Nanobody design against ribosome-binding factor A

The target was ribosome-binding factor A, a protein that helps the small ribosomal subunit mature, here from a candidate division WOR-3 bacterium. The site spanned helices and neighbouring loops, with hydrophobic side chains lying among charged ones.

Target sequence: MKNRVKRVGELLKETIAEIILKEFDNPHLGLVTITAVEMTRDLKQATIFFTCYGNENKELTAKKILNNSKGYIKERLKNKIILKYMPELKFEIDETLKKQQRIDKLLKKLKADEGNNTGE

Starting nanobody: QVQLVESGGGLVQAGGSLRLSCVVSGSFDAILRMGWYRQAPGKQRELVAAIGYLGSINYVDSVKGRFTISKDNAKKTVYLQMNSLKPEDTADYFCNLRVLGDYTEEVWGQGTQVTVSS

Predicted starting complex, target first:
């Protein structure tokens, strides 16, 4: 059960990445990398996490394009892989890097403030 | 609990054509790879053609340009179109799947005989 959900998720990650790379020709999408897929235990819903090269506006544009294209992506999936269930798809921006960068900036600021108080 | 049913074999003259079909039924989470193998009397089973879920297609060199693997995912069927058949192609042809369930496993069909006469 648990291992199965992870394995189907990885199949979806690989297959959707291939579709976006080779079969999705939208000049406004930009460079998108699929980073993770999280599935419900019943295998009927999948959240597709991605990153996009560029600023936050490009990320939001990519999110809109991908979610508006769910029907097309599901049709491409049906042509590539035979699944027990074709899940509903939802695309979300992967915030992991931004969270890490925010922590790094905070640590850098704290270290700079500590240096300014030298002799304490 | 995956079942495979091959069809389309038979006797054909050299230069002729046959189309093999393999229909998949039963329980699985995903099909990762569909393919055809063959075994001539006294020889080891060899890969003929395979198609992966990402669309990669592999052929053994001896059939390139003559055989075409294809699939119909809605019918859960894999096909082997065999053209320009040679006596060397005479063998039992087996459908093979790599499927995902509780674990990854290979599933084999019962085979269909192809005989190519001179």
């Amino acid at each position: 059960m648990k291992n199965r959900v992870k394995r189907v998720g990885e199949l979806l990650k690989e297959t959707i990445a291939e579709i976006i790379l080779k079969e999705f020709d939208n000049p406004h999408l930009g460079l998108v990398t699929i980073t993770a897929v999280e599935m419900t235990r019943d295998l009927k819903q999948a959240t597709i996490f991605f990153t996009c090269y560029g600023n936050e506006n490009k990320e939001l544009t990519a999110k809109k394009i991908l979610n508006n294209s769910k029907g097309y992506i599901k049709e491409r999936l049906k042509n590539k892989i035979i699944l027990k269930y074709m899940p509903e798809l939802k695309f979300e921006i992967d915030e992991t890097l931004k969270k890490q960068q925010r922590i790094d900036k905070l640590l850098k600021k704290l270290k700079a403030d500590e240096g300014n108080n030298t002799g304490e | 609990q995956v079942q495979l049913v091959e069809s389309g074999g038979g006797l054909v003259q050299a230069g002729g054509s046959l189309r093999l079909s393999c229909v998949v039924s039963g329980s699985f989470d995903a099909i990762l790879r569909m393919g055809w193998y063959r075994q001539a009397p006294g020889k080891q089973r060899e890969l003929v053609a395979a198609i992966g879920y990402l669309g990669s297609i592999n052929y053994v060199d001896s059939v390139k340009g003559r055989f075409t693997i294809s699939k119909d995912n809605a019918k859960k069927t894999v096909y082997l179109q065999m053209n320009s058949l040679k006596p060397e192609d005479t063998a039992d042809y087996f459908c093979n799947l790599r499927v995902l369930g509780d674990y990854t496993e290979e599933v084999w069909g019962q085979g269909t005989q192809v005989t190519v006469s001179s």

All structures and binding effects described here were computed, so however plausible they seem, none is a measurement. Residues are numbered sequentially along each chain, without an antibody numbering scheme.

At the start, the nanobody's CDR1 loop gathered Phe28, Ile31 and Met34 around target Ile82, while its Asp29 formed a salt bridge with target Arg4. Binder Leu32 and Tyr53 met target Leu11, and CDR3 reached target Arg4 and Arg7. Each trial made one or more replacements in the parent, meaning the best nanobody up to that point.

1. Leu32→Met, in CDR1, left the prediction essentially unchanged. Methionine rested against target Leu11 as leucine had, and binder Asp29 picked up a contact with target Leu43. One flexible hydrophobic side chain apparently served about as well as the other, and the starting design remained the parent.

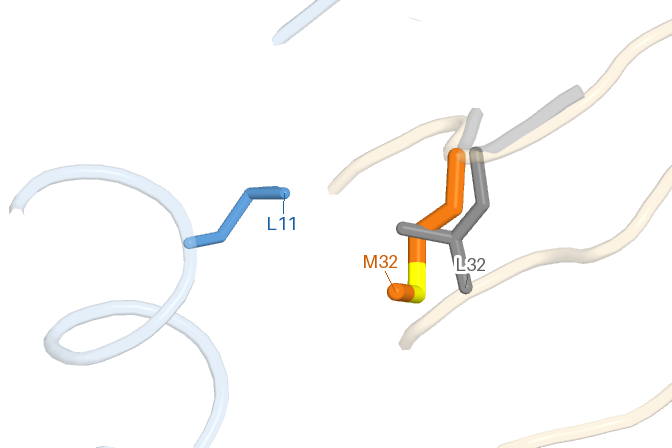
Leu32→Met beside target Leu11, with the old side chain in gray, the new one in orange and target residues in blue. In every panel, a dashed line is a polar contact in that particular model; the discussion ignores those that don't recur across predictions.

2. Leu100→Ile/Asp102→Tyr, both in CDR3, came out ahead in the prediction. Ile100 kept leucine's contact with target Arg7 and added target Val8. Tyr102 lay against target Arg4, giving up aspartate's salt bridge to it and a backbone hydrogen bond to Arg7, while binder Asp29 gained target Leu43. Better nonpolar packing may have outweighed the lost polar bonds, though neither replacement was tested alone. Both were carried forward.

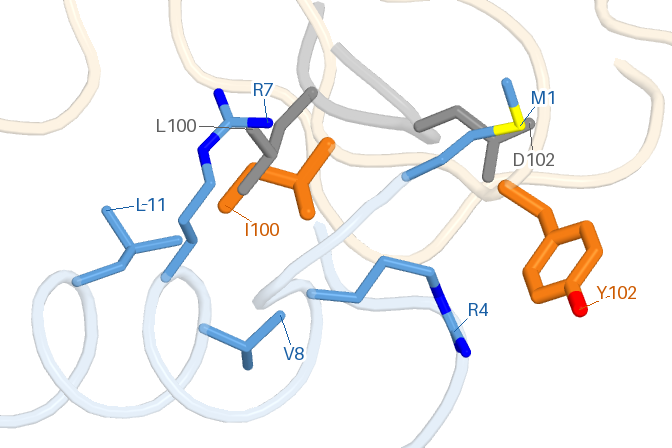
Leu100→Ile/Asp102→Tyr near target Arg4, Arg7, Val8 and Leu11.

3. For Tyr53→Phe/Ile100→Leu, in CDR2 and CDR3, the predicted effect was strongly negative. The variant had no reliably modelled position on the target. In the parent, Tyr53 had touched target Leu11 and Ile81 and hydrogen-bonded to target Glu14, a bond phenylalanine's ring cannot make. That loss may have mattered, as may the removal of the isoleucine that reached target Val8.

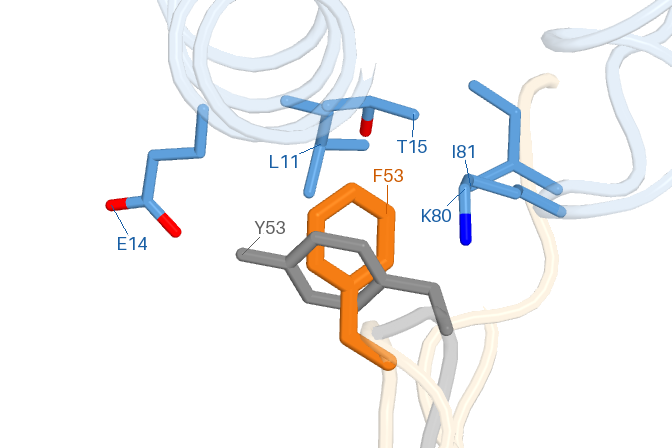
Tyr53→Phe among target Leu11, Glu14, Thr15, Lys80 and Ile81.

4. Phe28→Gln, in CDR1, fell far behind the parent in the prediction. Phenylalanine had pressed against target Ile82, and with glutamine no convincing complex emerged. Because this replacement stood alone, it suggests that the hydrophobic cover over Ile82 was important and that a polar amide could not supply it.

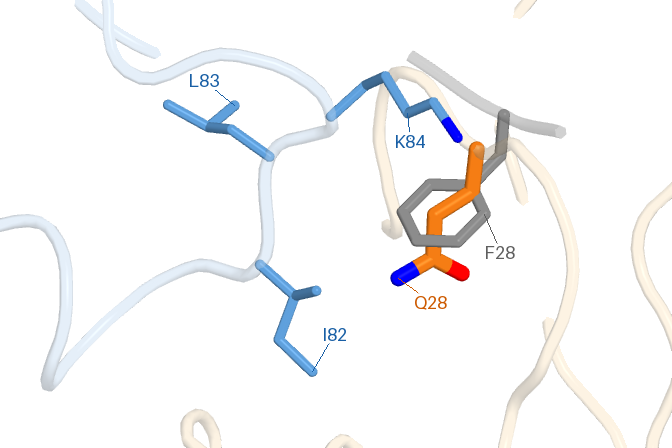
Phe28→Gln, overlaid on the parent's pose, with target Ile82, Leu83 and Lys84.

5. Ala30→Phe, also in CDR1, had a large negative predicted effect. Alanine had only grazed target Leu11, Ile82 and Leu83, and the variant could not be placed with any certainty. The surroundings were hydrophobic, but a space that held a methyl group probably had no room for an aromatic ring.

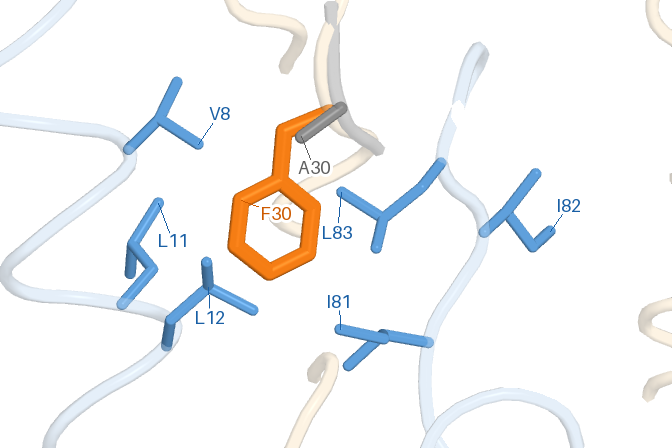
Ala30→Phe with target Val8, Leu11, Leu12, Ile81, Ile82 and Leu83.

6. Met34→Ala/Gly101→Ala, in CDR1 and CDR3, came out behind in the prediction. Ala34 no longer reached target Ile82, while Ala101, like glycine before it, merely brushed target Arg4. Binder Asn73 gained a hydrogen bond to the backbone of target Ile81. Thinner packing around Ile82 is a plausible cause, although losing glycine's flexibility could also have contributed.

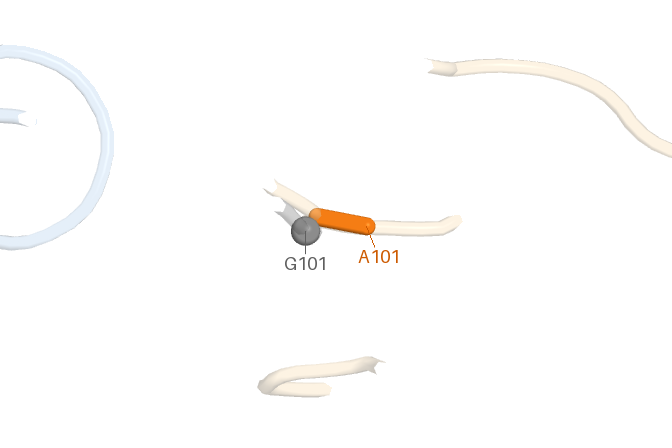
Gly101→Ala, with no target residue close enough to be drawn.

7. With Tyr102→Ser, in CDR3, the predicted effect was positive. Tyrosine had leaned on target Arg4, whereas serine made no lasting contact with the target, so the contacts alone do not explain the gain. A small polar residue may simply have suited the loop better. Ser102 became part of the parent.

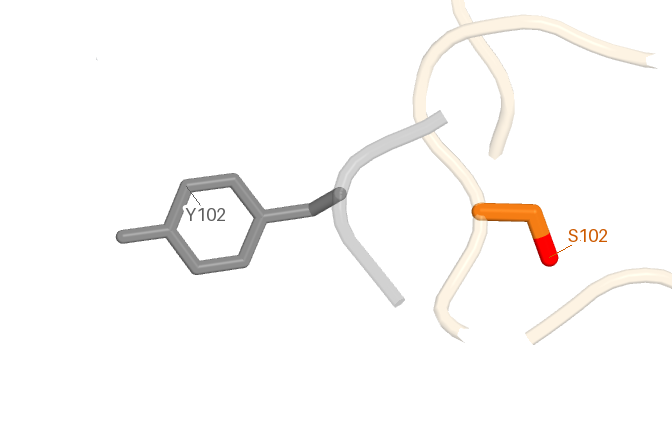
Tyr102→Ser, with the earlier binder overlaid on the new pose and no target residue near enough to show.

8. Leu32→Phe/Tyr53→His, in CDR1 and CDR2, moved ahead in the prediction. Phe32 still met target Leu11, and His53 preserved tyrosine's contacts with target Leu11 and Ile81 and its hydrogen bond to target Glu14. Binder Leu54 lost its contact with target Thr15. A larger side chain at 32 and a smaller one at 53 may have fitted together better around Leu11. The pair was carried forward.

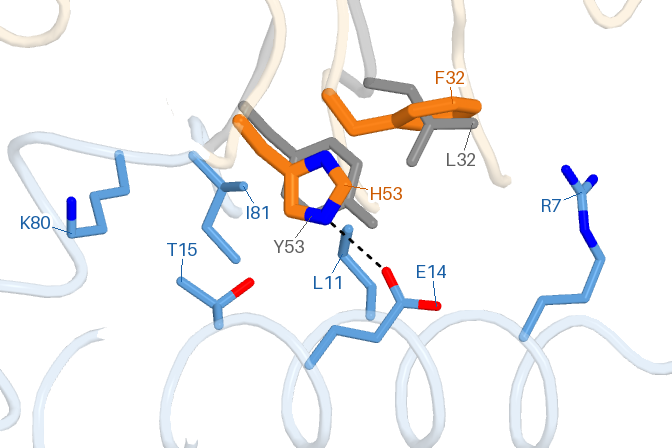
Leu32→Phe/Tyr53→His near target Arg7, Leu11, Glu14 and Ile81.

9. Ser27→Arg/Ser102→Trp, in CDR1 and CDR3, landed far behind in the prediction, without a dependable binding arrangement. Ser27 had skimmed target Lys84, and Ser102 had had no stable partner. Arginine might have been repelled by that lysine, or tryptophan might have crowded the target's N-terminal stretch, but the trial could not separate these possibilities.

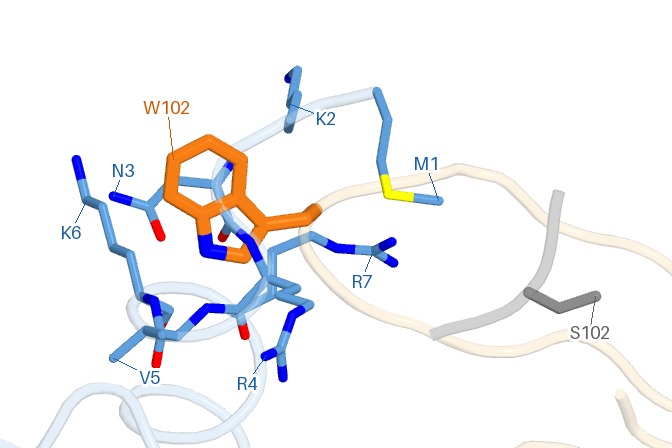
Ser102→Trp, overlaid on the parent's pose, with target residues Met1 through Arg7.

10. The predicted effect of Ser27→Ala/Leu54→Tyr, in CDR1 and CDR2, was sharply negative. In the parent, Leu54 lay against target Glu18 and Ser27 made only glancing contact with target Lys84. The variant's placement was too uncertain to read contacts from. Tyrosine may have been too bulky beside the helix, though an effect of Ala27 on CDR1 could not be excluded.

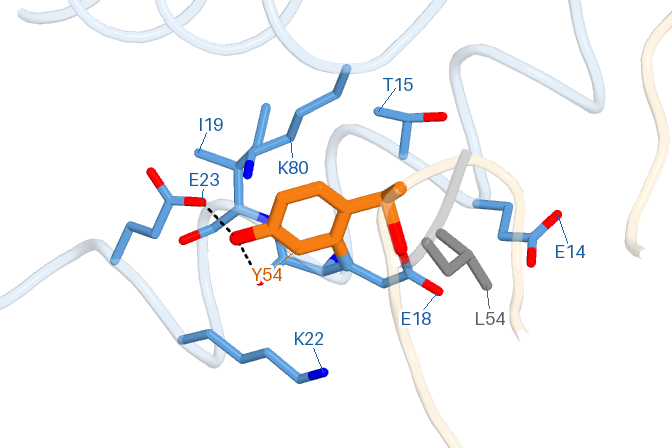
Leu54→Tyr near target Glu14, Thr15, Glu18 and Lys22.

11. Phe28→Gln/Ile100→Tyr, in CDR1 and CDR3, came out far behind in the prediction and gave no trustworthy complex. Phe28 had covered target Ile82, and Ile100 by now touched target Arg4, Arg7 and Val8. Gln28 had already been very costly by itself in an earlier parent, so this result said little about Tyr100.

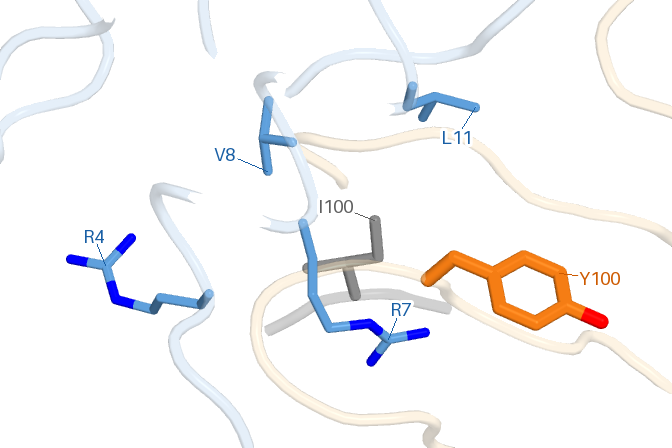
Ile100→Tyr, overlaid on the parent's pose, with target Arg4, Arg7, Val8 and Leu11.

12. For Phe32→Leu/His53→Phe, in CDR1 and CDR2, the predicted effect was strongly negative. Both new residues touched target Leu11, and Phe53 also met target Ile81, but it lay against target Glu14 without histidine's hydrogen bond. Binder Leu54 regained target Thr15. Since Leu32 had served in earlier parents, suspicion falls on placing a nonpolar ring beside the carboxylate, although that change was not isolated.

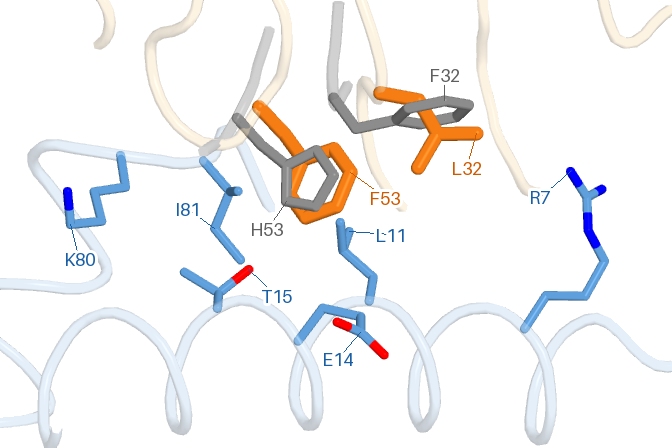
Phe32→Leu/His53→Phe near target Leu11, Glu14, Thr15 and Ile81.

13. Met34→Asp/Leu54→Arg, in CDR1 and CDR2, finished behind the parent in the prediction. Asp34 lost methionine's contact with target Ile82, and Arg54 lay along target Glu18 as leucine had, forming no salt bridge. Among other rearrangements, binder His53 lost target Ile81, and binder Ile100 traded target Arg4 for Leu11. The variant seemed to give up hydrophobic packing without earning a charge pair in return.

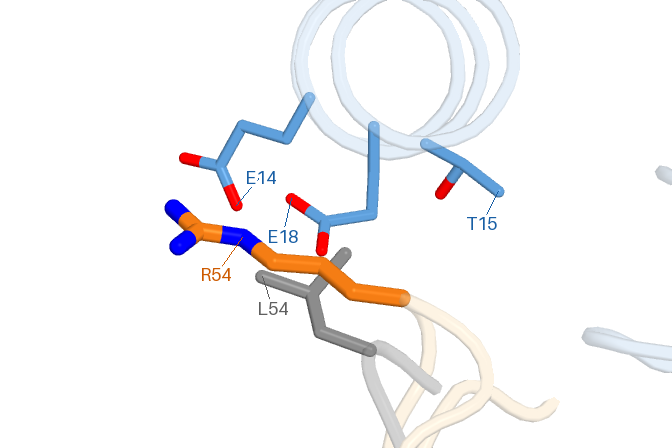
Leu54→Arg beside target Glu14, Thr15 and Glu18.

14. Leu54→Tyr/Tyr103→Val, in CDR2 and CDR3, had a large negative predicted effect, leaving the binding geometry unresolved. Leu54 had contacted target Glu18, whereas Tyr103 had made no persistent contact. A second setback involving Tyr54 strengthened the case against a ring there, though Tyr103 could have been supporting the shape of CDR3.

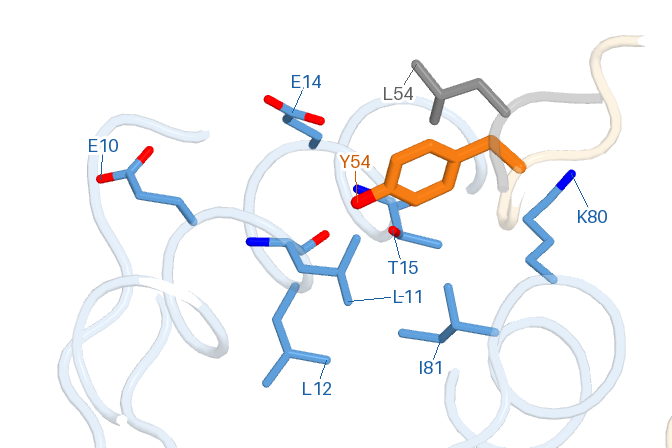
Leu54→Tyr, overlaid on the parent's pose, near target Leu11, Glu14, Thr15 and Lys80.

15. His53→Tyr/Ile57→Thr, both in CDR2, dropped far behind in the prediction. The nanobody shifted on the target, and Tyr53 only grazed target Glu14 and Lys80, losing histidine's hydrogen bond and packing. Neither residue at 57 engaged the target. Tyrosine had been accommodated alongside binder Leu32, so it may have been too large alongside Phe32, or Thr57 may have altered the loop.

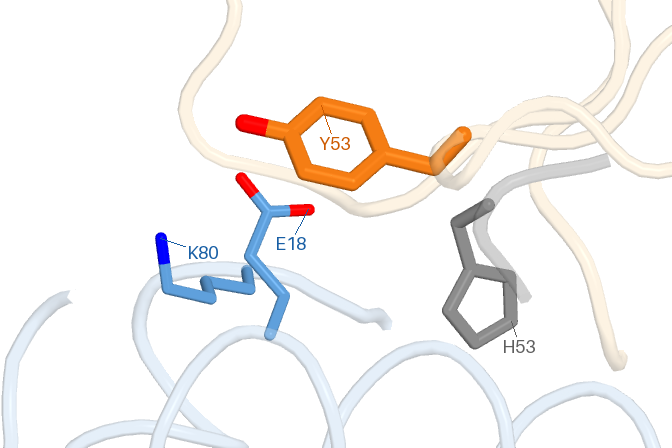
His53→Tyr, with the earlier binder overlaid on the new pose, near target Glu18 and Lys80.

16. With Leu54→Ser/Ile100→Tyr, in CDR2 and CDR3, the predicted effect was heavily negative. Serine reduced leucine's contact with target Glu18 to a light touch. Tyr100 kept target Arg7 and reached target Leu11, but lost isoleucine's contacts with target Arg4 and Val8. Either change could have loosened the fit along the helix.

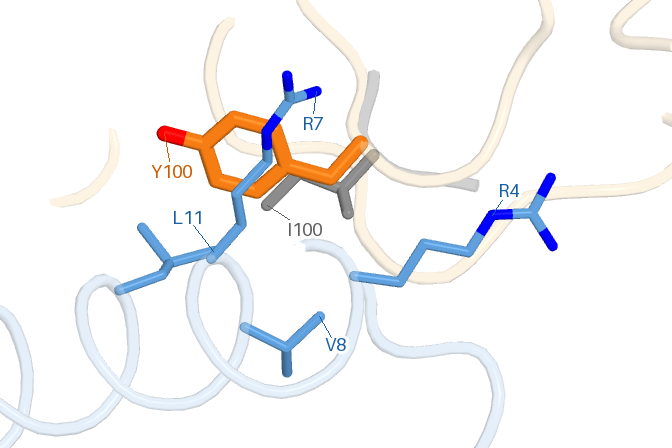
Ile100→Tyr among target Arg4, Arg7, Val8 and Leu11.

17. Asp29→Gly/Ser102→Asp, in CDR1 and CDR3, came out far behind in the prediction. Gly29 kept the backbone hydrogen bond with target Lys84 but lost the salt bridge to target Arg4 and the contact with target Leu43. Asp102 formed its own bridge to Arg4, binder Gly101 added a backbone hydrogen bond to it, and binder Ile100 gained target Leu11. Engaging Arg4 from CDR3 apparently could not substitute for Asp29, and glycine may also have slackened CDR1.

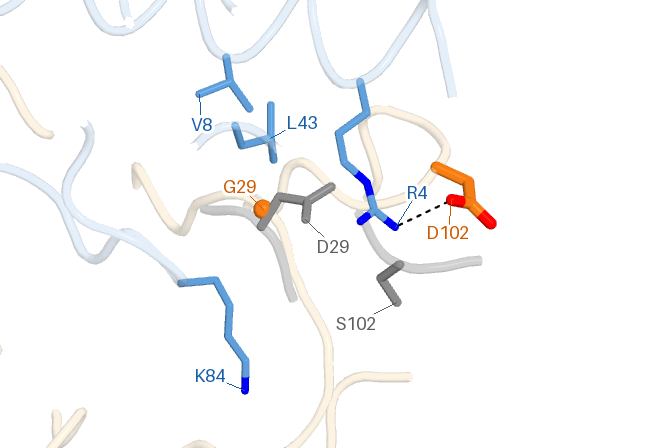
Asp29→Gly/Ser102→Asp with target Arg4, Val8, Leu43 and Lys84.

18. Gly101→Asn, in CDR3, came out about level in the prediction. Glycine had no consistent target contact in this parent, and asparagine only brushed target Arg4 and Arg7. The added side chain seemed to sit too far out to matter, and the parent was retained.

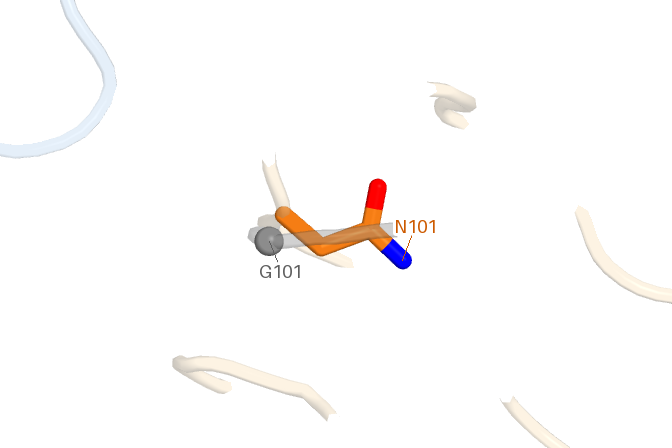
Gly101→Asn, with no target residue within drawing distance.

The best design overall was the one from trial 8, carrying Leu32→Phe/Tyr53→His/Leu100→Ile/Asp102→Ser relative to the start. It came out far ahead of the starting nanobody in the prediction, and its interface was modelled with confidence.

Final nanobody: QVQLVESGGGLVQAGGSLRLSCVVSGSFDAIFRMGWYRQAPGKQRELVAAIGHLGSINYVDSVKGRFTISKDNAKKTVYLQMNSLKPEDTADYFCNLRVIGSYTEEVWGQGTQVTVSS

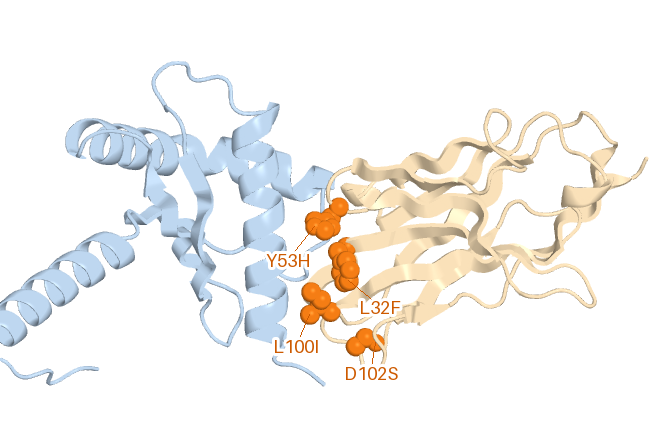
The whole final complex, with the target in pale blue, the binder in pale orange and the side chains that differ from the start as orange spheres.

The predictions favored a binder that surrounded target Ile82 with hydrophobic side chains, namely Phe28, Ile31 and Met34, with the most direct evidence for Phe28. Hydrogen bonds held the target's backbone from Lys78 to Lys84, coming from the backbones of binder Asp29 and Ile31 and from framework Lys71 and Asn73. An acidic side chain at binder position 29 also appeared to be the preferred partner for target Arg4.

Along the helix bearing target Leu11, the favored combination was binder Phe32 with His53, a compact ring able to hydrogen-bond to target Glu14. Medium aliphatic side chains flanked them, with binder Leu54 against target Glu18 and binder Ile100 against target Arg4, Arg7 and Val8. Binder Glu105 added a salt bridge to Arg7, and a small serine was preferred to tyrosine at 102.

The clearest things to avoid in the binder were a polar replacement for Phe28 and a bulky one for Ala30. With less certainty, because they came in pairs, the predictions also disfavored phenylalanine at 53, tyrosine at 54 or 100, a short side chain at 34 and the loss of Asp29.